Scientist: The target is a sequence from the bacterial 5-methylcytosine-specific restriction enzyme B: MKLEELSEILKDKYQNAPKNERVVNIHIFGIEYGEIIKKNNYKVSQIIKLAEMKKSYTVELSKGIKLSQFAKLKSSTR

The starting binder is a nanobody, numbered sequentially along its chain: DVQLQASGGGSVQAGGSLRLSCVASQNLEDYFQVGWYRQVPGSQRERVALIVDGEPYYAGSVEGRFTISRDNAKNSIYLQMNNLKPEDSAVYYCRAQDDDDYWGQGTQVTVSS

Predicted starting complex, target first:
Amino acid sequence: MKLEELSEILKDKYQNAPKNERVVNIHIFGIEYGEIIKKNNYKVSQIIKLAEMKKSYTVELSKGIKLSQFAKLKSSTR
Amino acid sequence: DVQLQASGGGSVQAGGSLRLSCVASQNLEDYFQVGWYRQVPGSQRERVALIVDGEPYYAGSVEGRFTISRDNAKNSIYLQMNNLKPEDSAVYYCRAQDDDDYWGQGTQVTVSS
Repeated sequence: MKLEELSEILKDKYQNAPKNERVVNIHIFGIEYGEIIKKNNYKVSQIIKLAEMKKSYTVELSKGIKLSQFAKLKSSTR
Repeated sequence: DVQLQASGGGSVQAGGSLRLSCVASQNLEDYFQVGWYRQVPGSQRERVALIVDGEPYYAGSVEGRFTISRDNAKNSIYLQMNNLKPEDSAVYYCRAQDDDDYWGQGTQVTVSS
């Protein structure tokens, strides 16, 4: 998966999220794609820049990627 | 706060070229990202080109035809637009972003058949 494809997915998740869930969706993206990001050695700041998101969200994506080591997303069941 | 002044728009026939300029009141190197966007009436602003860590990134619809560049001595970014098509007609905006968003006033580009 290319860097620009990852950034577009993040951008879509962020833009389509309710305002009170935008940071949560950054964390969800980091959990879902954290292994791909690390495997390809992509810079978190580049993903955020290409997603056209503000600088402070770099930290939130880093948190989500770290969480991918300890957590996984729920399945379609509760 | 940075103030951005966009210029260079105009009317041109298909196949033609235009060069847009955006002059900033402060050093653009200090911003997390800078780039060009465009908007057709009734649509959302769409990304055209960004400079990320000194490398250009383009929307697929303009790749190979447009070139973004930056002149740090003049606090300016540019968009060289070649082989223009009618679908490139839009208001073009420059943007600088950190934790706040700063937009230029826009410059109209009109491409006729």

Where do they meet?

Colleague: The site includes the target's helical residues Q46, K49, L50 and K55, with E52, M53 and K54 in a loop. The binder's CDR1 and CDR2 rest against K49, its framework residues Y37 and R47 reach E52, and CDR3 runs alongside K54 to S56. All structures and changes in binding here are computed, not measured.

Scientist: What does L50H+R95H+D99E do to the binder?

Colleague: It makes a far poorer predicted binder. In the parent sequence, L50 in CDR2 and R95 in CDR3 only graze the target, while D99 in CDR3 hydrogen-bonds to the target's S56. The mutant has no reliable pose, so its contacts cannot tell us which edit is responsible.

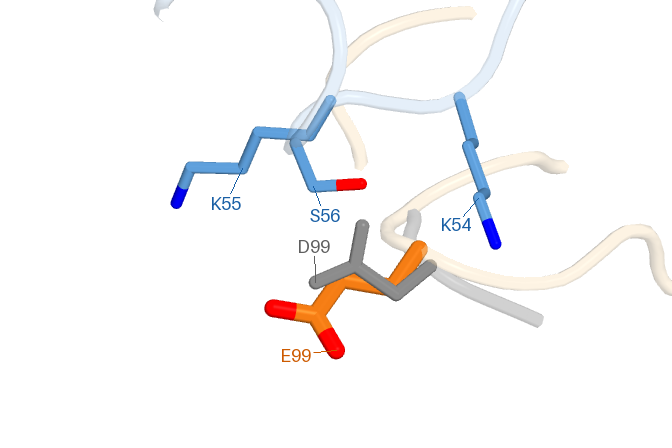
D99E laid onto the earlier pose near target K54, K55 and S56, with the old side chain gray, the new one orange and target residues blue. These views use one predicted model apiece and draw its polar contacts as dashes; only those that persist from model to model count as bonds in the text.

Scientist: And R95S alone?

Colleague: That is a poorer predicted binder, again with an uncertain pose. The arginine only brushes the target's E52, but serine removes both its length and its positive charge. I infer that it matters more than that light contact suggests.

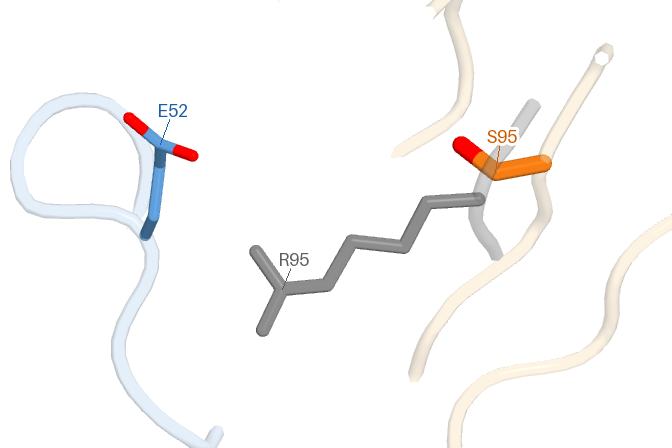
R95S beside target E52.

Scientist: What about Q97L, also in CDR3?

Colleague: This mutant is a better predicted binder and becomes the parent sequence. Glutamine lay against the target's K54, whereas leucine rests on E52 and M53. A nonpolar side chain plausibly suits methionine and the carbon stretch of glutamate. The gain comes even though the binder's R47 loses its salt bridge to E52 and its hydrogen bond to the backbone of target L50.

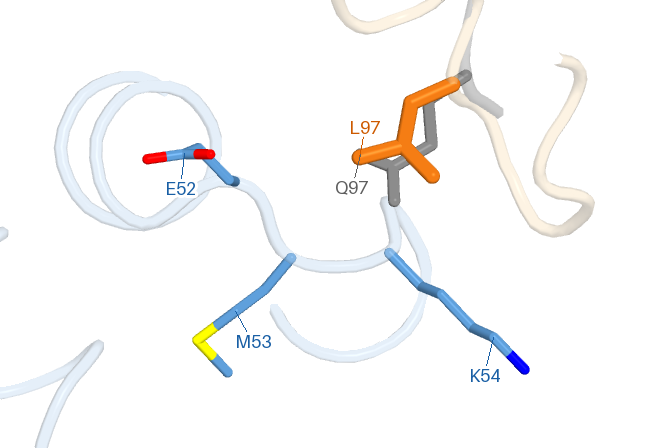
Q97L with target E52, M53 and K54.

Scientist: How does Y31D+D99S compare with that?

Colleague: It is a poorer predicted binder, so the parent sequence stays. In CDR1, Y31 had no lasting contact, and aspartate there forms a salt bridge with the target's K55. However, S99 gives up the hydrogen bonds to target S56, and the binder's F32 comes away from I48, K49 and K54. Those losses may outweigh the new charge pair, though the edits cannot be judged separately.

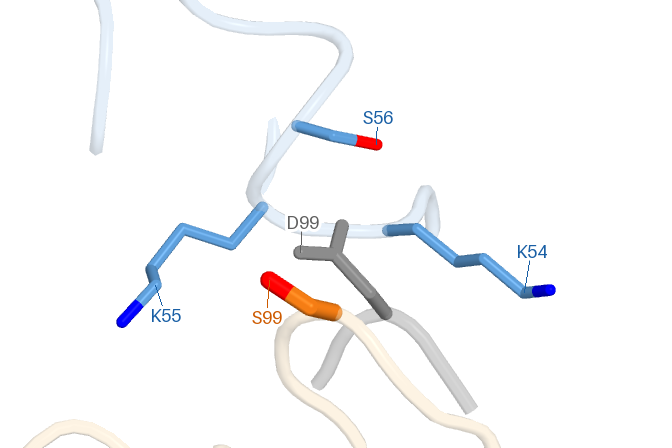
D99S near target K54, K55 and S56.

Scientist: Suppose the edits are L50R+V52S+R95F.

Colleague: Then we have a much poorer predicted binder, with no dependable pose. In CDR2, V52 sat against the target's Q46, K49 and L50, and serine offers less nonpolar surface. The mutant also puts a charge at binder position 50 and removes one at 95. Any of these could contribute.

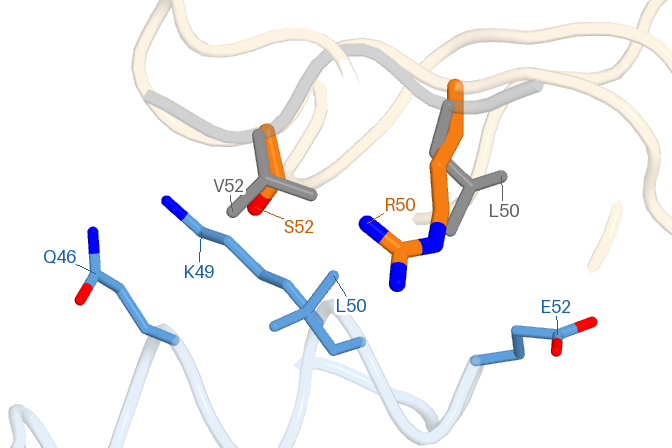
V52S and L50R laid onto the earlier pose near target Q46, K49, L50 and E52.

Scientist: What happens with Y31D+E55K+D98S?

Colleague: The result is a better predicted binder, and all three edits enter the parent sequence. D31 again pairs with the target's K55, and F32 again loses its packing. The binder's own position 55, in CDR2, makes no steady contact as glutamate or lysine. In CDR3, S98 keeps aspartate's backbone hydrogen bond to target K55. Since Y31D also appears in a poorer mutant, its salt bridge alone cannot explain the outcome.

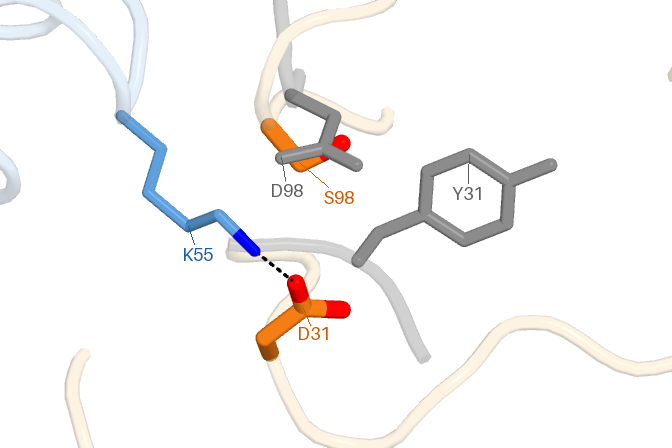
D98S and Y31D around target K55.

Scientist: And D31Y+L50V from there?

Colleague: That is a far poorer predicted binder, and its pose is unresolved. Restoring tyrosine removes the charge that paired with the target's K55. Valine shortens the binder's L50, which in this parent sequence leans on the target's own L50. Either loss could matter.

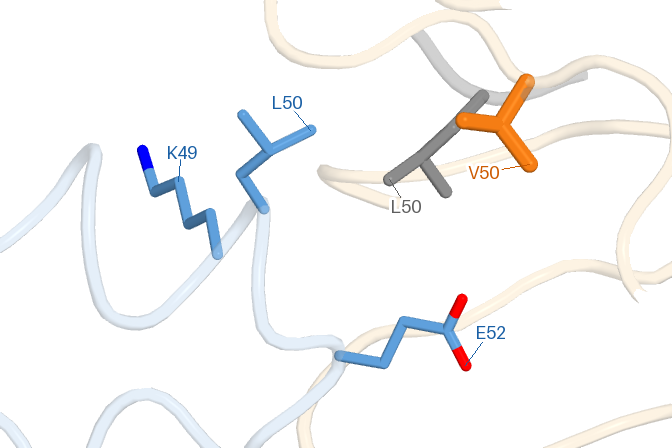
L50V near target K49, L50 and E52.

Scientist: How about D31N+R95G+L97I?

Colleague: This too is a much poorer predicted binder without a trustworthy pose. By now R95 forms a salt bridge with the target's E52, so the edits remove the charges facing both E52 and K55. Isoleucine also moves the branch in the side chain that L97 laid against E52. Losing the charge pairs is a plausible cause, but no edit is isolated.

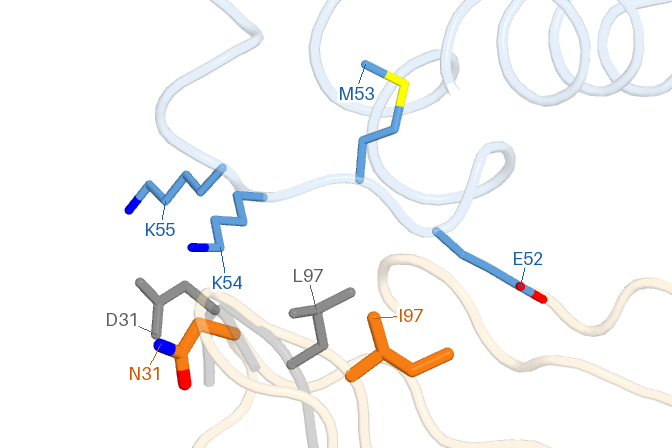
L97I and D31N with target E52, M53, K54 and K55.

Scientist: What does D31Y+L50Y give?

Colleague: A far poorer predicted binder, with no settled pose. Here a bulky ring replaces the leucine that touched target L50. Both a smaller and a larger residue fare badly at that position, but each comes with D31Y, so the lost pairing with target K55 could account for both.

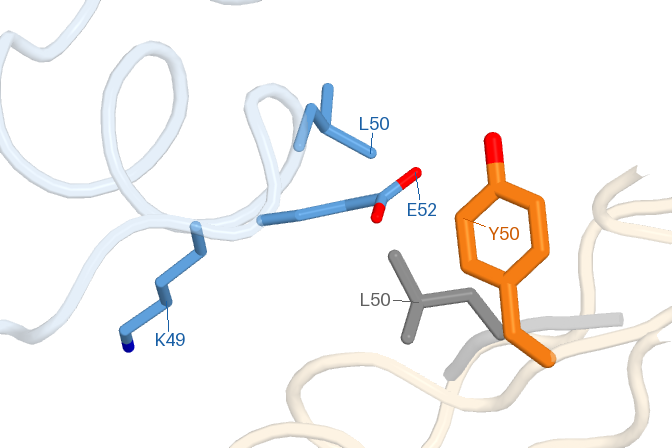
L50Y near target K49, L50 and E52.

Scientist: And D31W+S98E+D99T?

Colleague: The mutant is a much poorer predicted binder. W31 finds no stable contact, while E98 takes over the salt bridge to target K55 but loses the backbone hydrogen bond. T99 only skims K54, leaving the bonds to S56 behind. The binder's F32 regains its packing as Q33 lets go of target K49. Apparently a salt bridge from position 98 cannot make up for the combined changes.

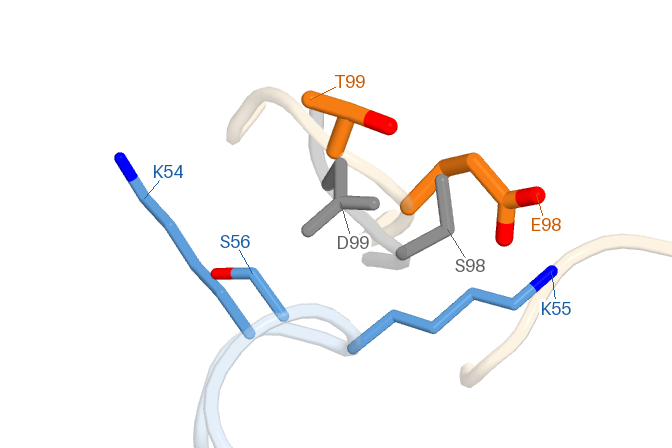
D99T and S98E with target K54, K55 and S56.

Scientist: What about R95K?

Colleague: It is a far poorer predicted binder. Lysine keeps the salt bridge to the target's E52, yet the binder's S98 and D99 lose their hydrogen bonds to K55 and S56. Charge is therefore not enough. Arginine's longer reach and flat, hydrogen-bonding tip may help hold CDR3 in place.

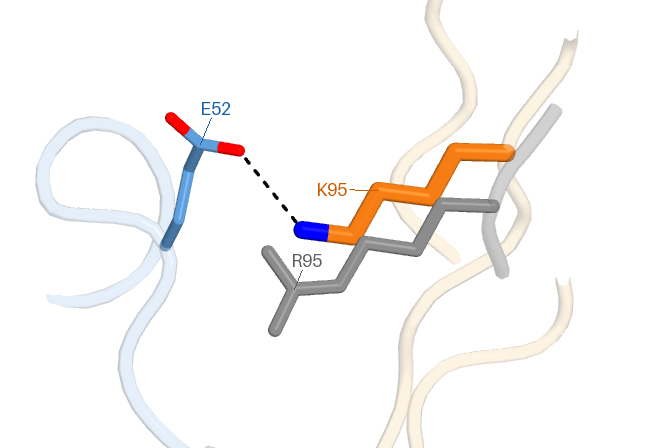
R95K beside target E52.

Scientist: How does Q33V+D99S fare?

Colleague: It comes out as a better predicted binder and is the new parent sequence. In CDR1, valine keeps glutamine's packing on the target's K49 but drops the hydrogen bond to its backbone. S99 loses the bonds to S56 and just brushes K54 and K55. Valine may suit lysine's carbon chain, but the contacts mostly show losses and do not explain the gain. D99S also appears in a poorer mutant, so its effect may depend on the other edits.

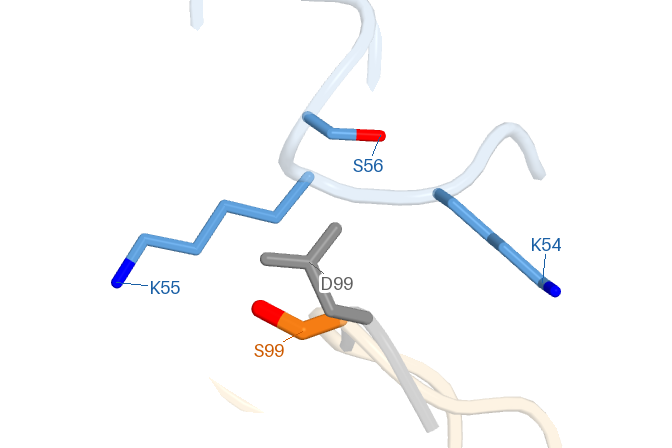
D99S near target K54, K55 and S56.

Scientist: And V52T+L97F?

Colleague: Together they make a much poorer predicted binder. T52 keeps valine's packing on target K49 and L50 and adds a hydrogen bond to Q46, as does the binder's Y57. F97, however, touches only E52, where leucine now spans E52, M53 and K54. The ring may fit this loop badly, or threonine may be too polar for its spot. The extra hydrogen bonds do not compensate.

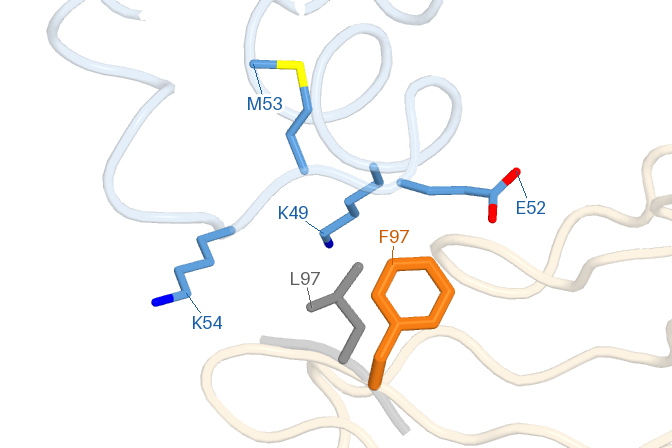
L97F with target K49, E52, M53 and K54.

Scientist: What comes of F32W+S98D+S99D?

Colleague: A poorer predicted binder. Neither ring at position 32 holds a steady contact, and D98 makes the same backbone bond to target K55 as serine. D99 recovers the hydrogen bonds to S56, but the binder's L97 slips off K54. Those bonds to S56 do not seem to guarantee a gain.

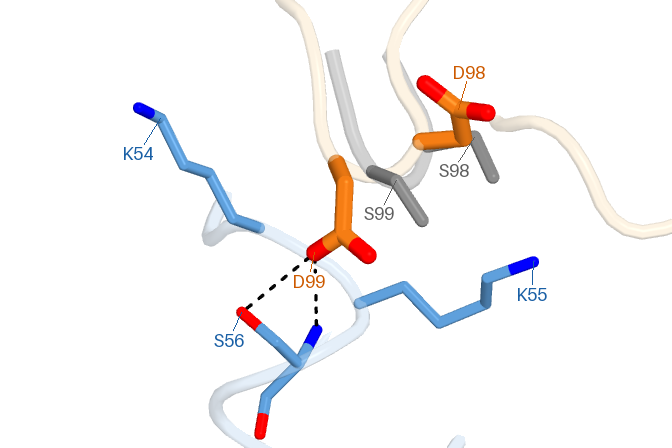
S99D and S98D with target K54, K55 and S56.

Scientist: What about R95Y+S98H?

Colleague: That mutant is a far poorer predicted binder. Tyrosine hardly reaches the target's E52, so the salt bridge goes. H98 keeps the backbone bond to target K55 and packs against it, and the binder's D100 gains a salt bridge to K54. I suspect the loss of arginine, since replacing it alone also hurts.

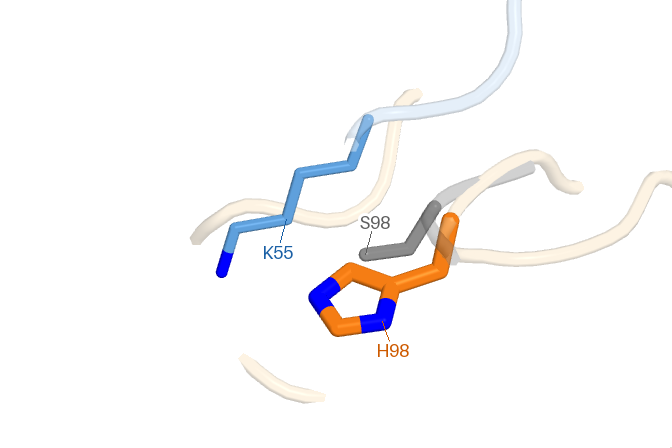
S98H beside target K55.

Scientist: And S98Q?

Colleague: It is about an equally good predicted binder, and the parent sequence keeps serine. Glutamine makes the same hydrogen bond to the target's K55. That bond joins the two backbones, which probably explains why this side-chain swap matters so little.

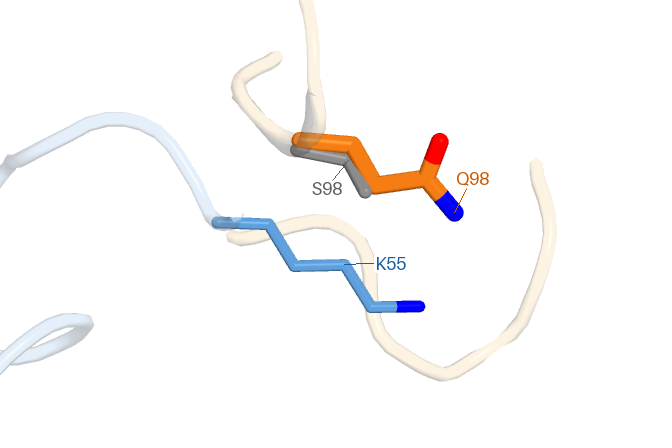
S98Q beside target K55.

Scientist: Which design is best overall?

Colleague: The one carrying Y31D+Q33V+E55K+Q97L+D98S+D99S. It is a far better predicted binder than the start, with a confidently modelled interface.

Its sequence is: DVQLQASGGGSVQAGGSLRLSCVASQNLEDDFVVGWYRQVPGSQRERVALIVDGKPYYAGSVEGRFTISRDNAKNSIYLQMNNLKPEDSAVYYCRALSSDDYWGQGTQVTVSS

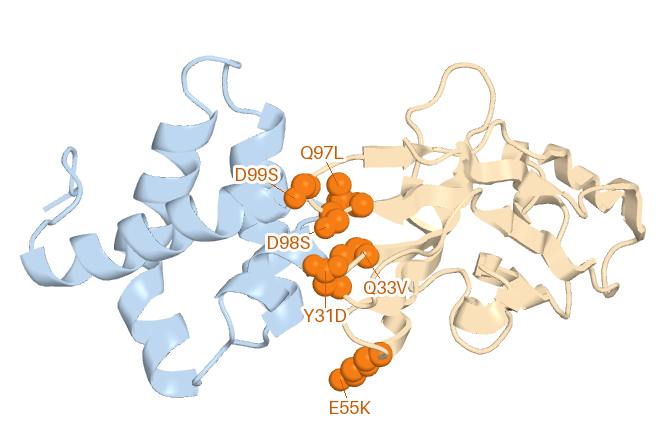
The whole final complex, with the target pale blue, the binder pale orange and side chains that differ from the start as orange spheres.

Scientist: So what does this target want from a binder?

Colleague: The predictions favor surrounding the target's E52, with salt bridges from the binder's R95 and R47, a hydrogen bond from Y37, and packing from L50 and L97. The clearest evidence is for arginine at 95 and for leucine over glutamine at 97, where it covers target E52 to K54.

Around that, the best design pairs the binder's D31 with target K55 and D53 with target K49. Compact nonpolar residues, V33 and V52, lie along K49, while V52 and Y57 cover target L50. These choices are less certain because none is tested alone. Position 98 supplies a backbone bond to target K55 and accepts serine or glutamine.

The predictions argue against replacing R95, even with lysine, and suggest caution in changing D31, L50, V52 or L97. They also discourage trading packing around the target's E52 to K54 for extra hydrogen bonds to Q46 or S56.